The target was a CENP-V/GFA domain-containing protein, or possibly one domain of it, with this sequence: MKVPFSGGCACGSIRYACSSEPLAMLNCHCRDCQQSSGAPFASGVVVPRASVDVTGSPQEYAVRVSSGLLVTRSFCAHCGSPLFTAGEARPDFMSIRFSSLDDSSGFRPALDIWTSSAPSWVCLDEALPHFAQSPSTQKQA

The starting design was a helical minibinder of 78 residues: SDAPQYLAQLKFTLMMAREANEIEDPGQRREDLRLLEKYFNRLARAFKRELKKEPPAAARRLAAQYDDTERKFKAAIQ

This is the structural model for those sequences.
Amino acid sequence: MKVPFSGGCACGSIRYACSSEPLAMLNCHCRDCQQSSGAPFASGVVVPRASVDVTGSPQEYAVRVSSGLLVTRSFCAHCGSPLFTAGEARPDFMSIRFSSLDDSSGFRPALDIWTSSAPSWVCLDEALPHFAQSPSTQKQA
Amino acid sequence: SDAPQYLAQLKFTLMMAREANEIEDPGQRREDLRLLEKYFNRLARAFKRELKKEPPAAARRLAAQYDDTERKFKAAIQ
Repeated sequence: MKVPFSGGCACGSIRYACSSEPLAMLNCHCRDCQQSSGAPFASGVVVPRASVDVTGSPQEYAVRVSSGLLVTRSFCAHCGSPLFTAGEARPDFMSIRFSSLDDSSGFRPALDIWTSSAPSWVCLDEALPHFAQSPSTQKQA
Repeated sequence: SDAPQYLAQLKFTLMMAREANEIEDPGQRREDLRLLEKYFNRLARAFKRELKKEPPAAARRLAAQYDDTERKFKAAIQ
């Protein structure tokens, strides 16, 4: 992906710019990602939290995951667009939802996580590594 | 080129391998390290393809960082 990159919600109330190269590009099949995306998985990029400048006030919703740690979703309360996910397991990092990117043409997911929750009708790319949970037992989305 | 992007991803993958070594269950540790190796190798191939697109001075600098990262990764997954 070209750096810096930008994105936001569908209505424009929330914008962001990211100054870091993506550290990972992935598909997360966990139940929380299914519920928050309305799809069998959520796609996104992992970046340092400090690399993301946000304009506007995303609303947050936190869930406690099977590890006992919190994962927080951020979304636009005006239009519903999902934007970010951040977890206590890696407090210096966050995920940016692929759907919020202004230019998603450089997005190339390289791994699938939480595939144990993937519905049986979902086709997975067998060339990618499939983690039944998350790499290193840490949840990232 | 995308070589710097793949190098950043390779460094992040090394961090994940070091974290996986702290998993208490030996079976889960072995499986996660195996998957991380598969992922690292895929990124390494992409990095090497993109490195060929870099000017010689940049290519040498990026290759040196890759070699250091690969050495550390191999040590982490034994």

The site on the target combined strand residues, among them Leu23, Ala24, Phe93 and Leu111, with loops that included Arg90 and the stretch from Glu126 to Thr137. Helix 1 of the binder lay across target Leu23 and Phe93, and its Glu19 formed a salt bridge with target Arg90. Helix 2 faced target Ala110, Leu111, Pro129 and Phe131.

All structures and changes in binding described here were computed predictions, not laboratory measurements. Each mutant was built from, and compared with, the best design up to that point, called the incumbent.

The first mutant combined A8I and F12V in helix 1 and was predicted to be severely damaging. Binder Phe12 had rested against target Leu23, Ala24 and Phe93, while Ala8 only grazed target Glu21 and Leu23. The mutant could not be placed reliably on the target. Valine may be too short to cover that hydrophobic patch, although crowding by the new isoleucine could also have contributed.

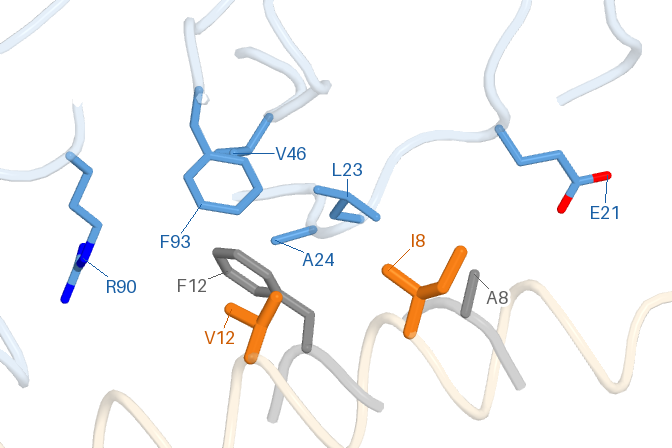
F12V and A8I, with old side chains in gray, new ones in orange, and target residues including Glu21, Leu23, Ala24 and Phe93 in blue. Throughout, dashed lines are the polar contacts of just the one model drawn; the discussion ignores those that don't recur across predictions.

With D32N, in helix 2, predicted binding was much stronger. Binder Asp32 had hydrogen-bonded to the backbone of target Ser136; the asparagine bonded instead to the backbone of target Ser134 and Pro135, and binder Glu19 gained contact with Ser136. An amide can donate hydrogen bonds to backbone carbonyls, which a charged carboxylate cannot, and this probably suited the loop. The mutant became the incumbent.

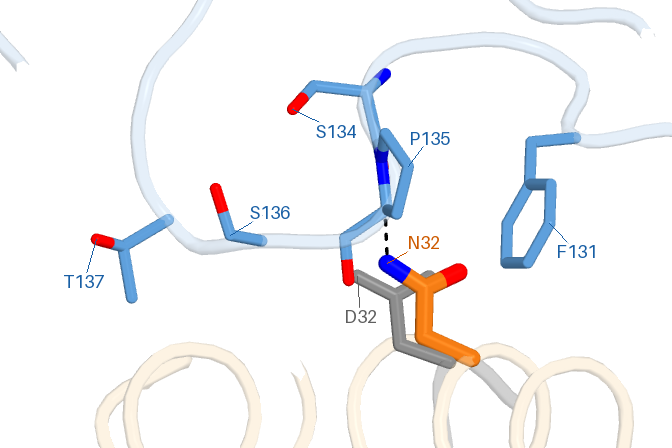
D32N beside target Ser134, Pro135 and Ser136.

The calculation strongly disfavored the pair Q5K and L36Q. In helix 1, Gln5 had hydrogen-bonded to the backbone of target Met1 and touched target Pro22; in helix 2, Leu36 had leaned on target Phe131. No dependable binding arrangement emerged. Making a hydrophobic contact polar was a plausible cause, but the two effects could not be separated.

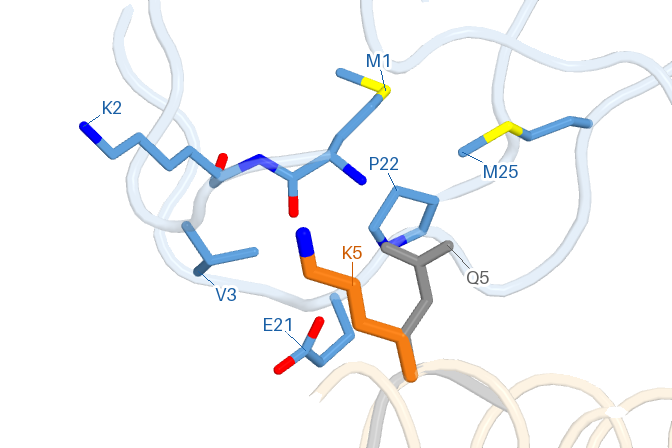
Q5K, superimposed on the incumbent's pose, near target Met1, Glu21 and Pro22.

E22N, in helix 1, was predicted to be neutral. Binder Glu22 had only brushed target Thr137, and the asparagine found no lasting partner. This peripheral charge seemed to matter little, and the incumbent stayed.

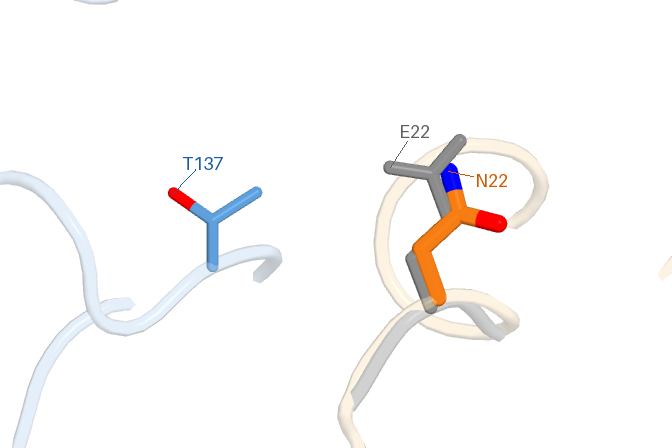
E22N beside target Thr137.

K38R, in helix 2, left predicted binding about the same and was not kept. Lysine and arginine both skimmed the target loop from Glu126 to Pro129, so one long, positive side chain apparently served as well as the other.

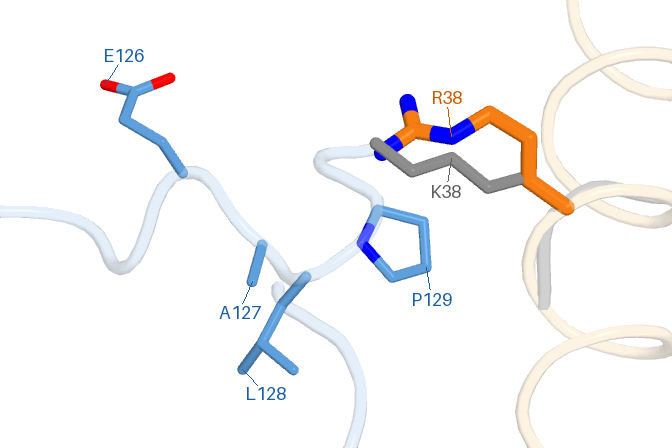
K38R alongside target Glu126, Ala127, Leu128 and Pro129.

Together, E22Y and L35H were predicted to be highly deleterious. Binder position 22 kept its glancing contact with target Thr137. In helix 2, Leu35 had covered target Pro129 and Phe131, whereas the histidine met target His130 and Phe131; binder Asn32 also gained contact with Phe131. Position 35 was the likelier culprit because it sat more fully in the interface, though neither replacement was tested alone.

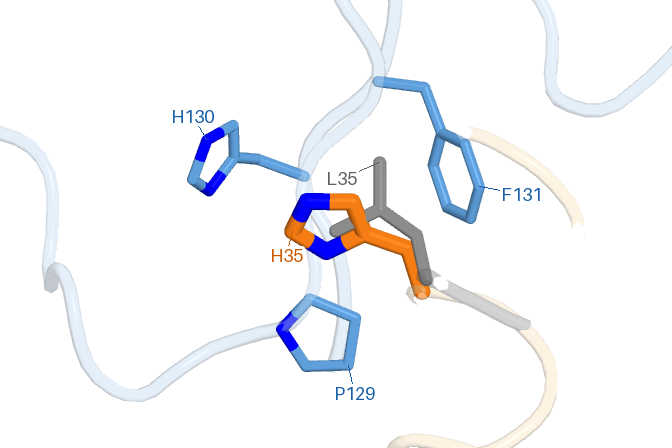
L35H with target Pro129, His130 and Phe131.

Predicted binding was much weaker for the mutant carrying F12Y and Y39R. Binder Tyr12 retained the phenylalanine's contacts with target Leu23, Ala24, Val46 and Phe93 and added a hydrogen bond to target Arg90. In helix 2, Arg39 gave up the tyrosine's packing against target Ala110, Leu111 and Pro129 for a hydrogen bond to the backbone of target Leu23. Binder Gln5 also lost its hold on target Met1 and Pro22. The new polar bonds apparently did not repay these losses, but either replacement could have been responsible.

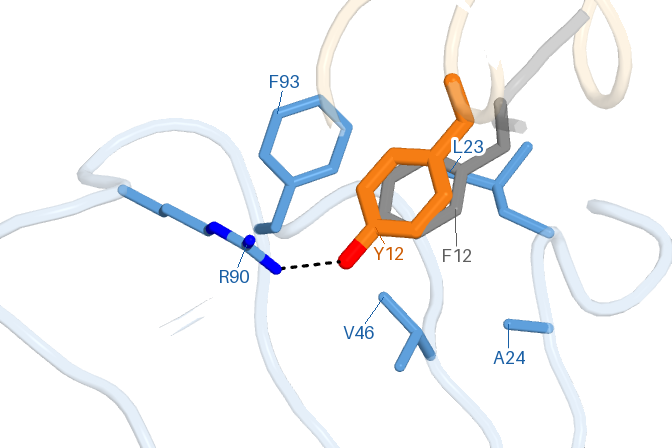
F12Y among target Leu23, Ala24, Val46, Arg90 and Phe93.

F12W with L36E was heavily disfavored by the calculation. The binder settled in a different orientation: Trp12 lay against target Ile113 and Pro135, away from the phenylalanine's patch, and Glu36 formed a salt bridge with target Arg90 in place of the leucine's contact with target Phe131. Attractive individual contacts can thus appear in a complex that is predicted to be poorer overall.

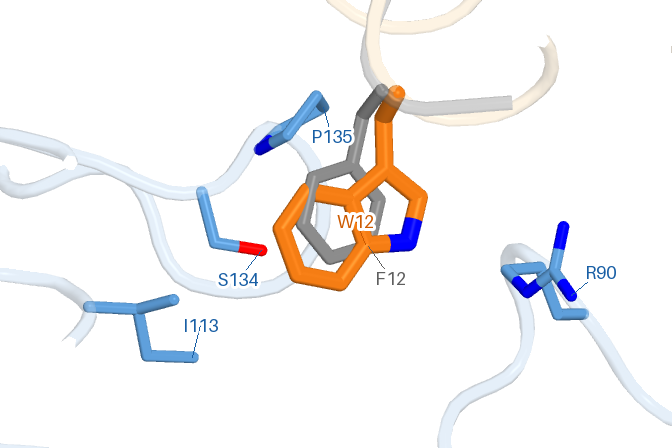
F12W near target Ile113 and Pro135, with the old binder superimposed on the new pose.

On its own, L36E was predicted to be very damaging. Where binder Leu36 had sat against target Phe131, there was now no trustworthy model of the complex. Burying a carboxylate beside an aromatic ring probably cost hydration and offered little in return. This replacement could have sufficed to spoil the preceding mutant, leaving the effect of F12W unresolved.

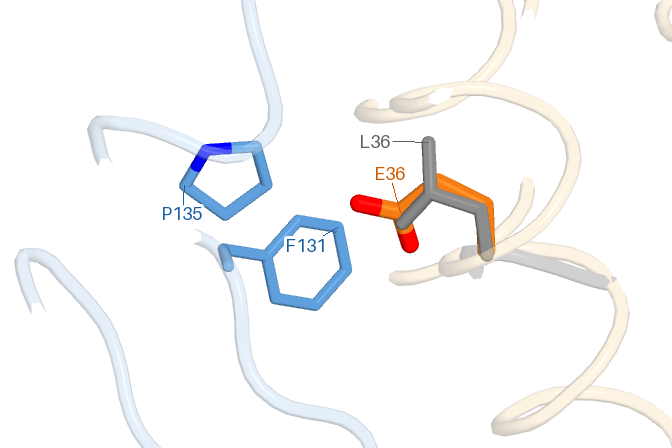
L36E, overlaid on the incumbent's pose, with target Phe131 and Pro135.

L36W gave weaker predicted binding. The tryptophan kept the contact with target Phe131 and also reached target Leu111 and Pro135, and other binder residues picked up contacts too. However, binder Asn32 lost its backbone hydrogen bonds to target Ser134 and Pro135, and binder Glu19 left target Ser136. The bulky ring may have disturbed a fit against this loop that was worth more than the added packing.

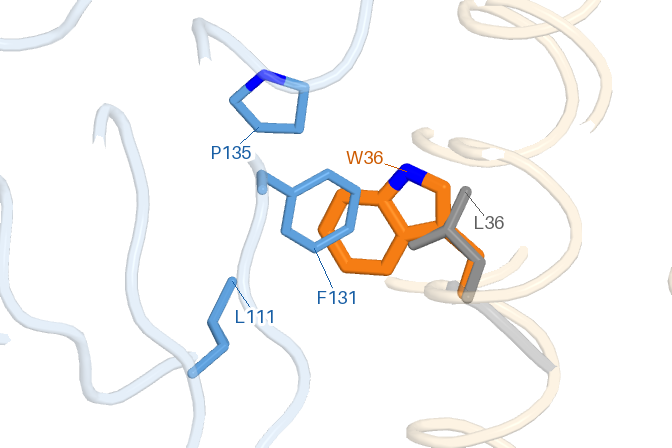
L36W with target Leu111, Phe131 and Pro135.

The combination of E22Q and R42S was predicted to be tolerated, with no clear gain. Binder Glu22 had lightly touched target Thr137, as Arg42 in helix 2 had target Ala110, Ala127 and Leu128. Neither new side chain made a persistent contact, so there had seemingly been little to lose. The incumbent still carried D32N alone.

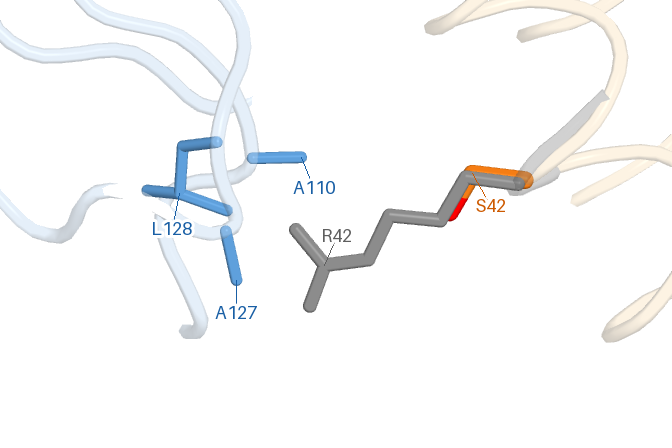
R42S near target Ala110, Ala127 and Leu128.

Y39L was predicted to be advantageous. The leucine occupied the same nonpolar patch as the tyrosine, formed by target Ala110, Leu111 and Pro129. Nearby, binder Lys38 now hydrogen-bonded to the backbone of target Glu126 and lay against Pro129, while binder Arg42 bonded to the backbone of target Ala127. A smaller hydrophobic side chain may have let helix 2 settle closer to this loop. Y39L joined D32N in the incumbent.

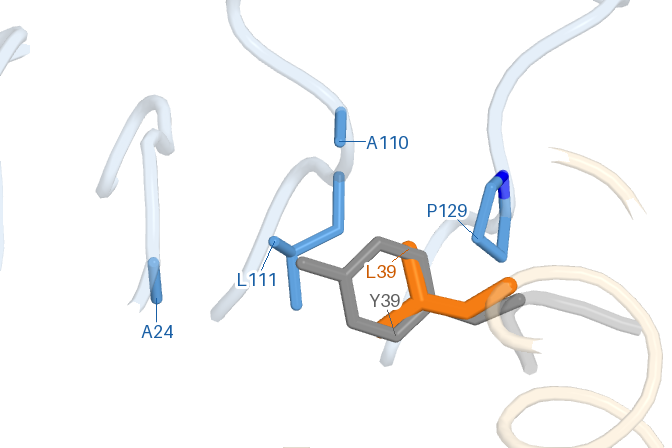
Y39L with target Ala110, Leu111 and Pro129.

Predicted binding fell sharply with L35Y. The tyrosine, like the leucine, contacted target Pro129 and Phe131, but binder Lys38 lost its hydrogen bond to target Glu126, and binder Arg42 its packing against target Ala127. A rigid ring here may have wedged helix and loop apart, which would also be consistent with the earlier histidine mutant.

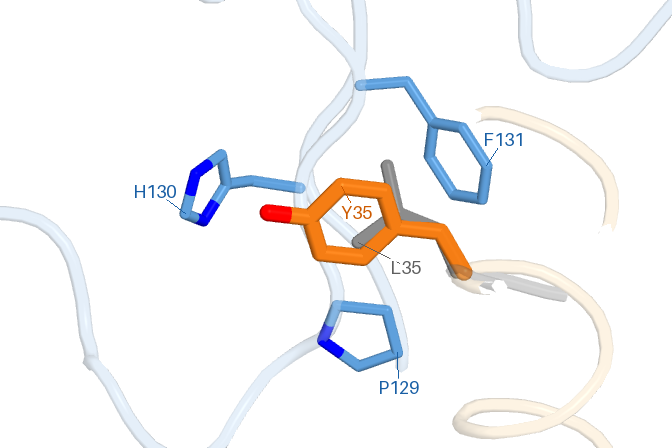
L35Y beside target Pro129, His130 and Phe131.

The mutant bearing L35Q and Y66F was predicted to be neutral and was not carried forward. Binder Gln35 left target Pro129 but kept target Phe131, and it both touched target His130 and hydrogen-bonded to its backbone. Binder Arg42 lost its contacts with target Ala127, while position 66, in helix 3, had no stable target contact before or after. A flexible polar side chain could apparently be accommodated at position 35, perhaps because its hydrogen bond offset the losses.

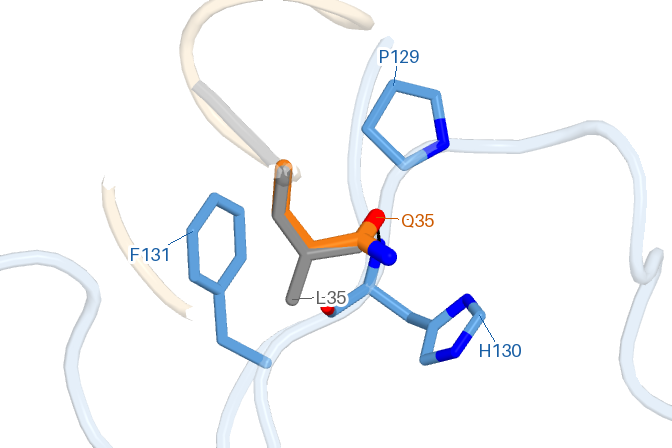
L35Q next to target Pro129, His130 and Phe131.

I23A, in the binder loop after helix 1, made little difference to predicted binding. The isoleucine had rested on target Ser136 and Thr137, whereas the alanine scarcely reached Thr137. Binder Asn32 traded its hydrogen bond to target Pro135 for packing against it. Hydrophobic bulk probably earned little beside those small polar residues, and the incumbent was retained.

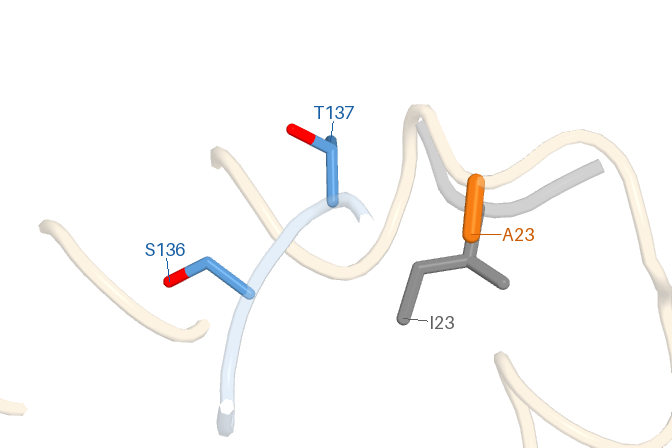
I23A beside target Ser136 and Thr137.

The calculation disfavored Q9L, in helix 1. Binder Gln9 had contacted target Leu23, and the leucine added target Ala24. Elsewhere, binder Gln5 switched its hydrogen bond from the backbone of target Met1 to that of target Pro22, and binder Arg42 lost its bond to target Ala127. The local contacts did not explain the decline; a small shift of the whole binder was one possibility.

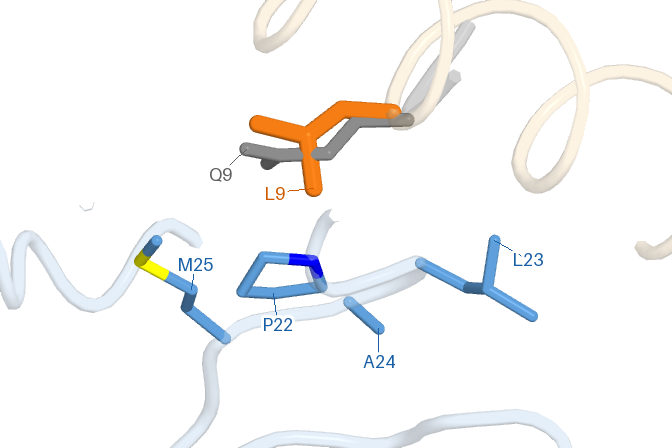
Q9L with target Pro22, Leu23, Ala24 and Met25.

Q5M together with R42N was predicted to be beneficial. Binder Met5 exchanged the glutamine's hydrogen bond to target Met1 for packing against target Met1, Pro22 and Met25, a nonpolar cluster likely to suit a flexible hydrophobic side chain. Binder Asn42 preserved the backbone hydrogen bond to target Ala127 without the arginine's packing against Ala127 and Leu128. In addition, binder Asp2 bonded to the backbone of target Met1 and binder Gln9 reached target Ala24, although binder Met15 lost touch with target Arg90. Neither replacement could be credited alone, and both entered the incumbent.

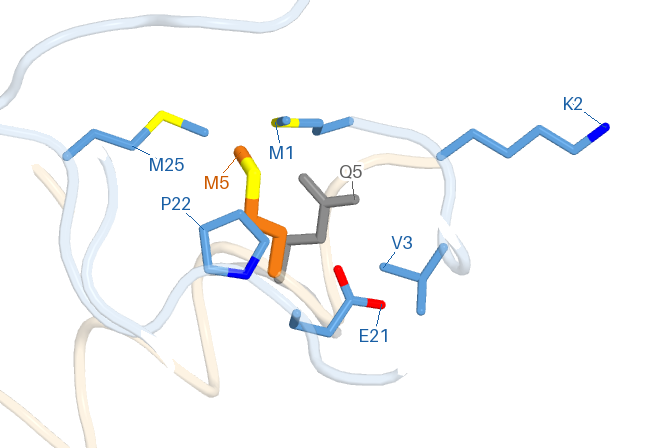
Q5M among target Met1, Pro22 and Met25.

D2Y, at the start of helix 1, was predicted to be tolerated but offered no advantage. The aspartate's hydrogen bond to target Met1 gave way to tyrosine packing against target Met1 and Gly106, and binder Ala8 gained contact with target Glu21. The exchange appeared roughly even, and binder Asp2 was kept.

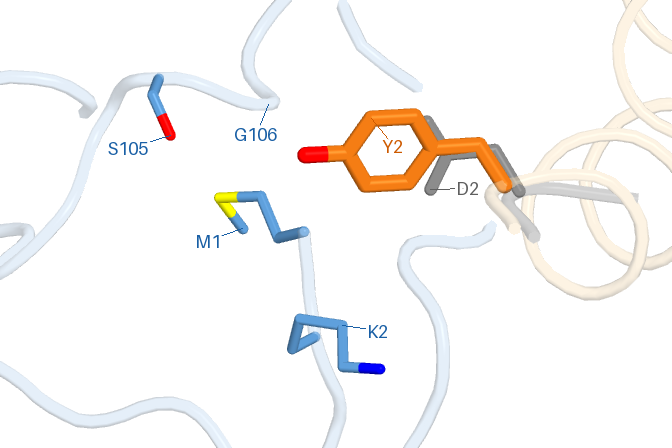
D2Y near target Met1 and Gly106.

The best design of the series carried Q5M, D32N, Y39L and R42N. Its interface was modelled with confidence, and its predicted binding was much stronger than that of the starting design. Its sequence was: SDAPMYLAQLKFTLMMAREANEIEDPGQRRENLRLLEKLFNNLARAFKRELKKEPPAAARRLAAQYDDTERKFKAAIQ

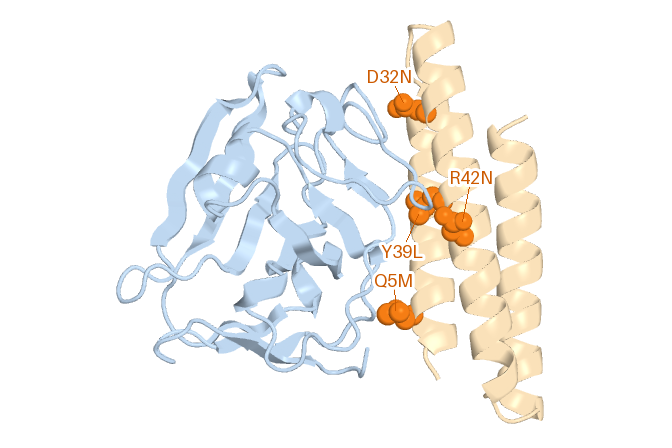
The whole final complex, with the target in pale blue, the binder in pale orange and the side chains that differ from the start as orange spheres.

For this target, the predictions favored well-fitted hydrophobic side chains surrounded by hydrogen bonds to loop backbone. The clearest preferences lay in binder helix 2: asparagine over aspartate at position 32, facing target Ser134 and Pro135; leucine at 36, against target Phe131; and leucine over tyrosine at 39, against target Ala110, Leu111 and Pro129. Binder position 35 accepted leucine or glutamine. In helix 1, the favored design kept Phe12 on the patch around target Leu23 and Phe93, Gln9 beside it, and Met5 near the target's amino terminus, although positions 5 and 12 were only ever changed alongside others. Binder Met15, Met16 and the salt-bridging Glu19 also lined the interface but were never varied, while positions 2, 22, 23, 38 and 42 tolerated the replacements tried.

The predictions argued against a negative charge or a bulky ring at binder position 36, a ring at 35 and leucine at 9, and less certainly against replacing Phe12 or putting arginine at 39. Extra local packing was often a poor bargain in these models when it came with the loss of hydrogen bonds to the target's backbone.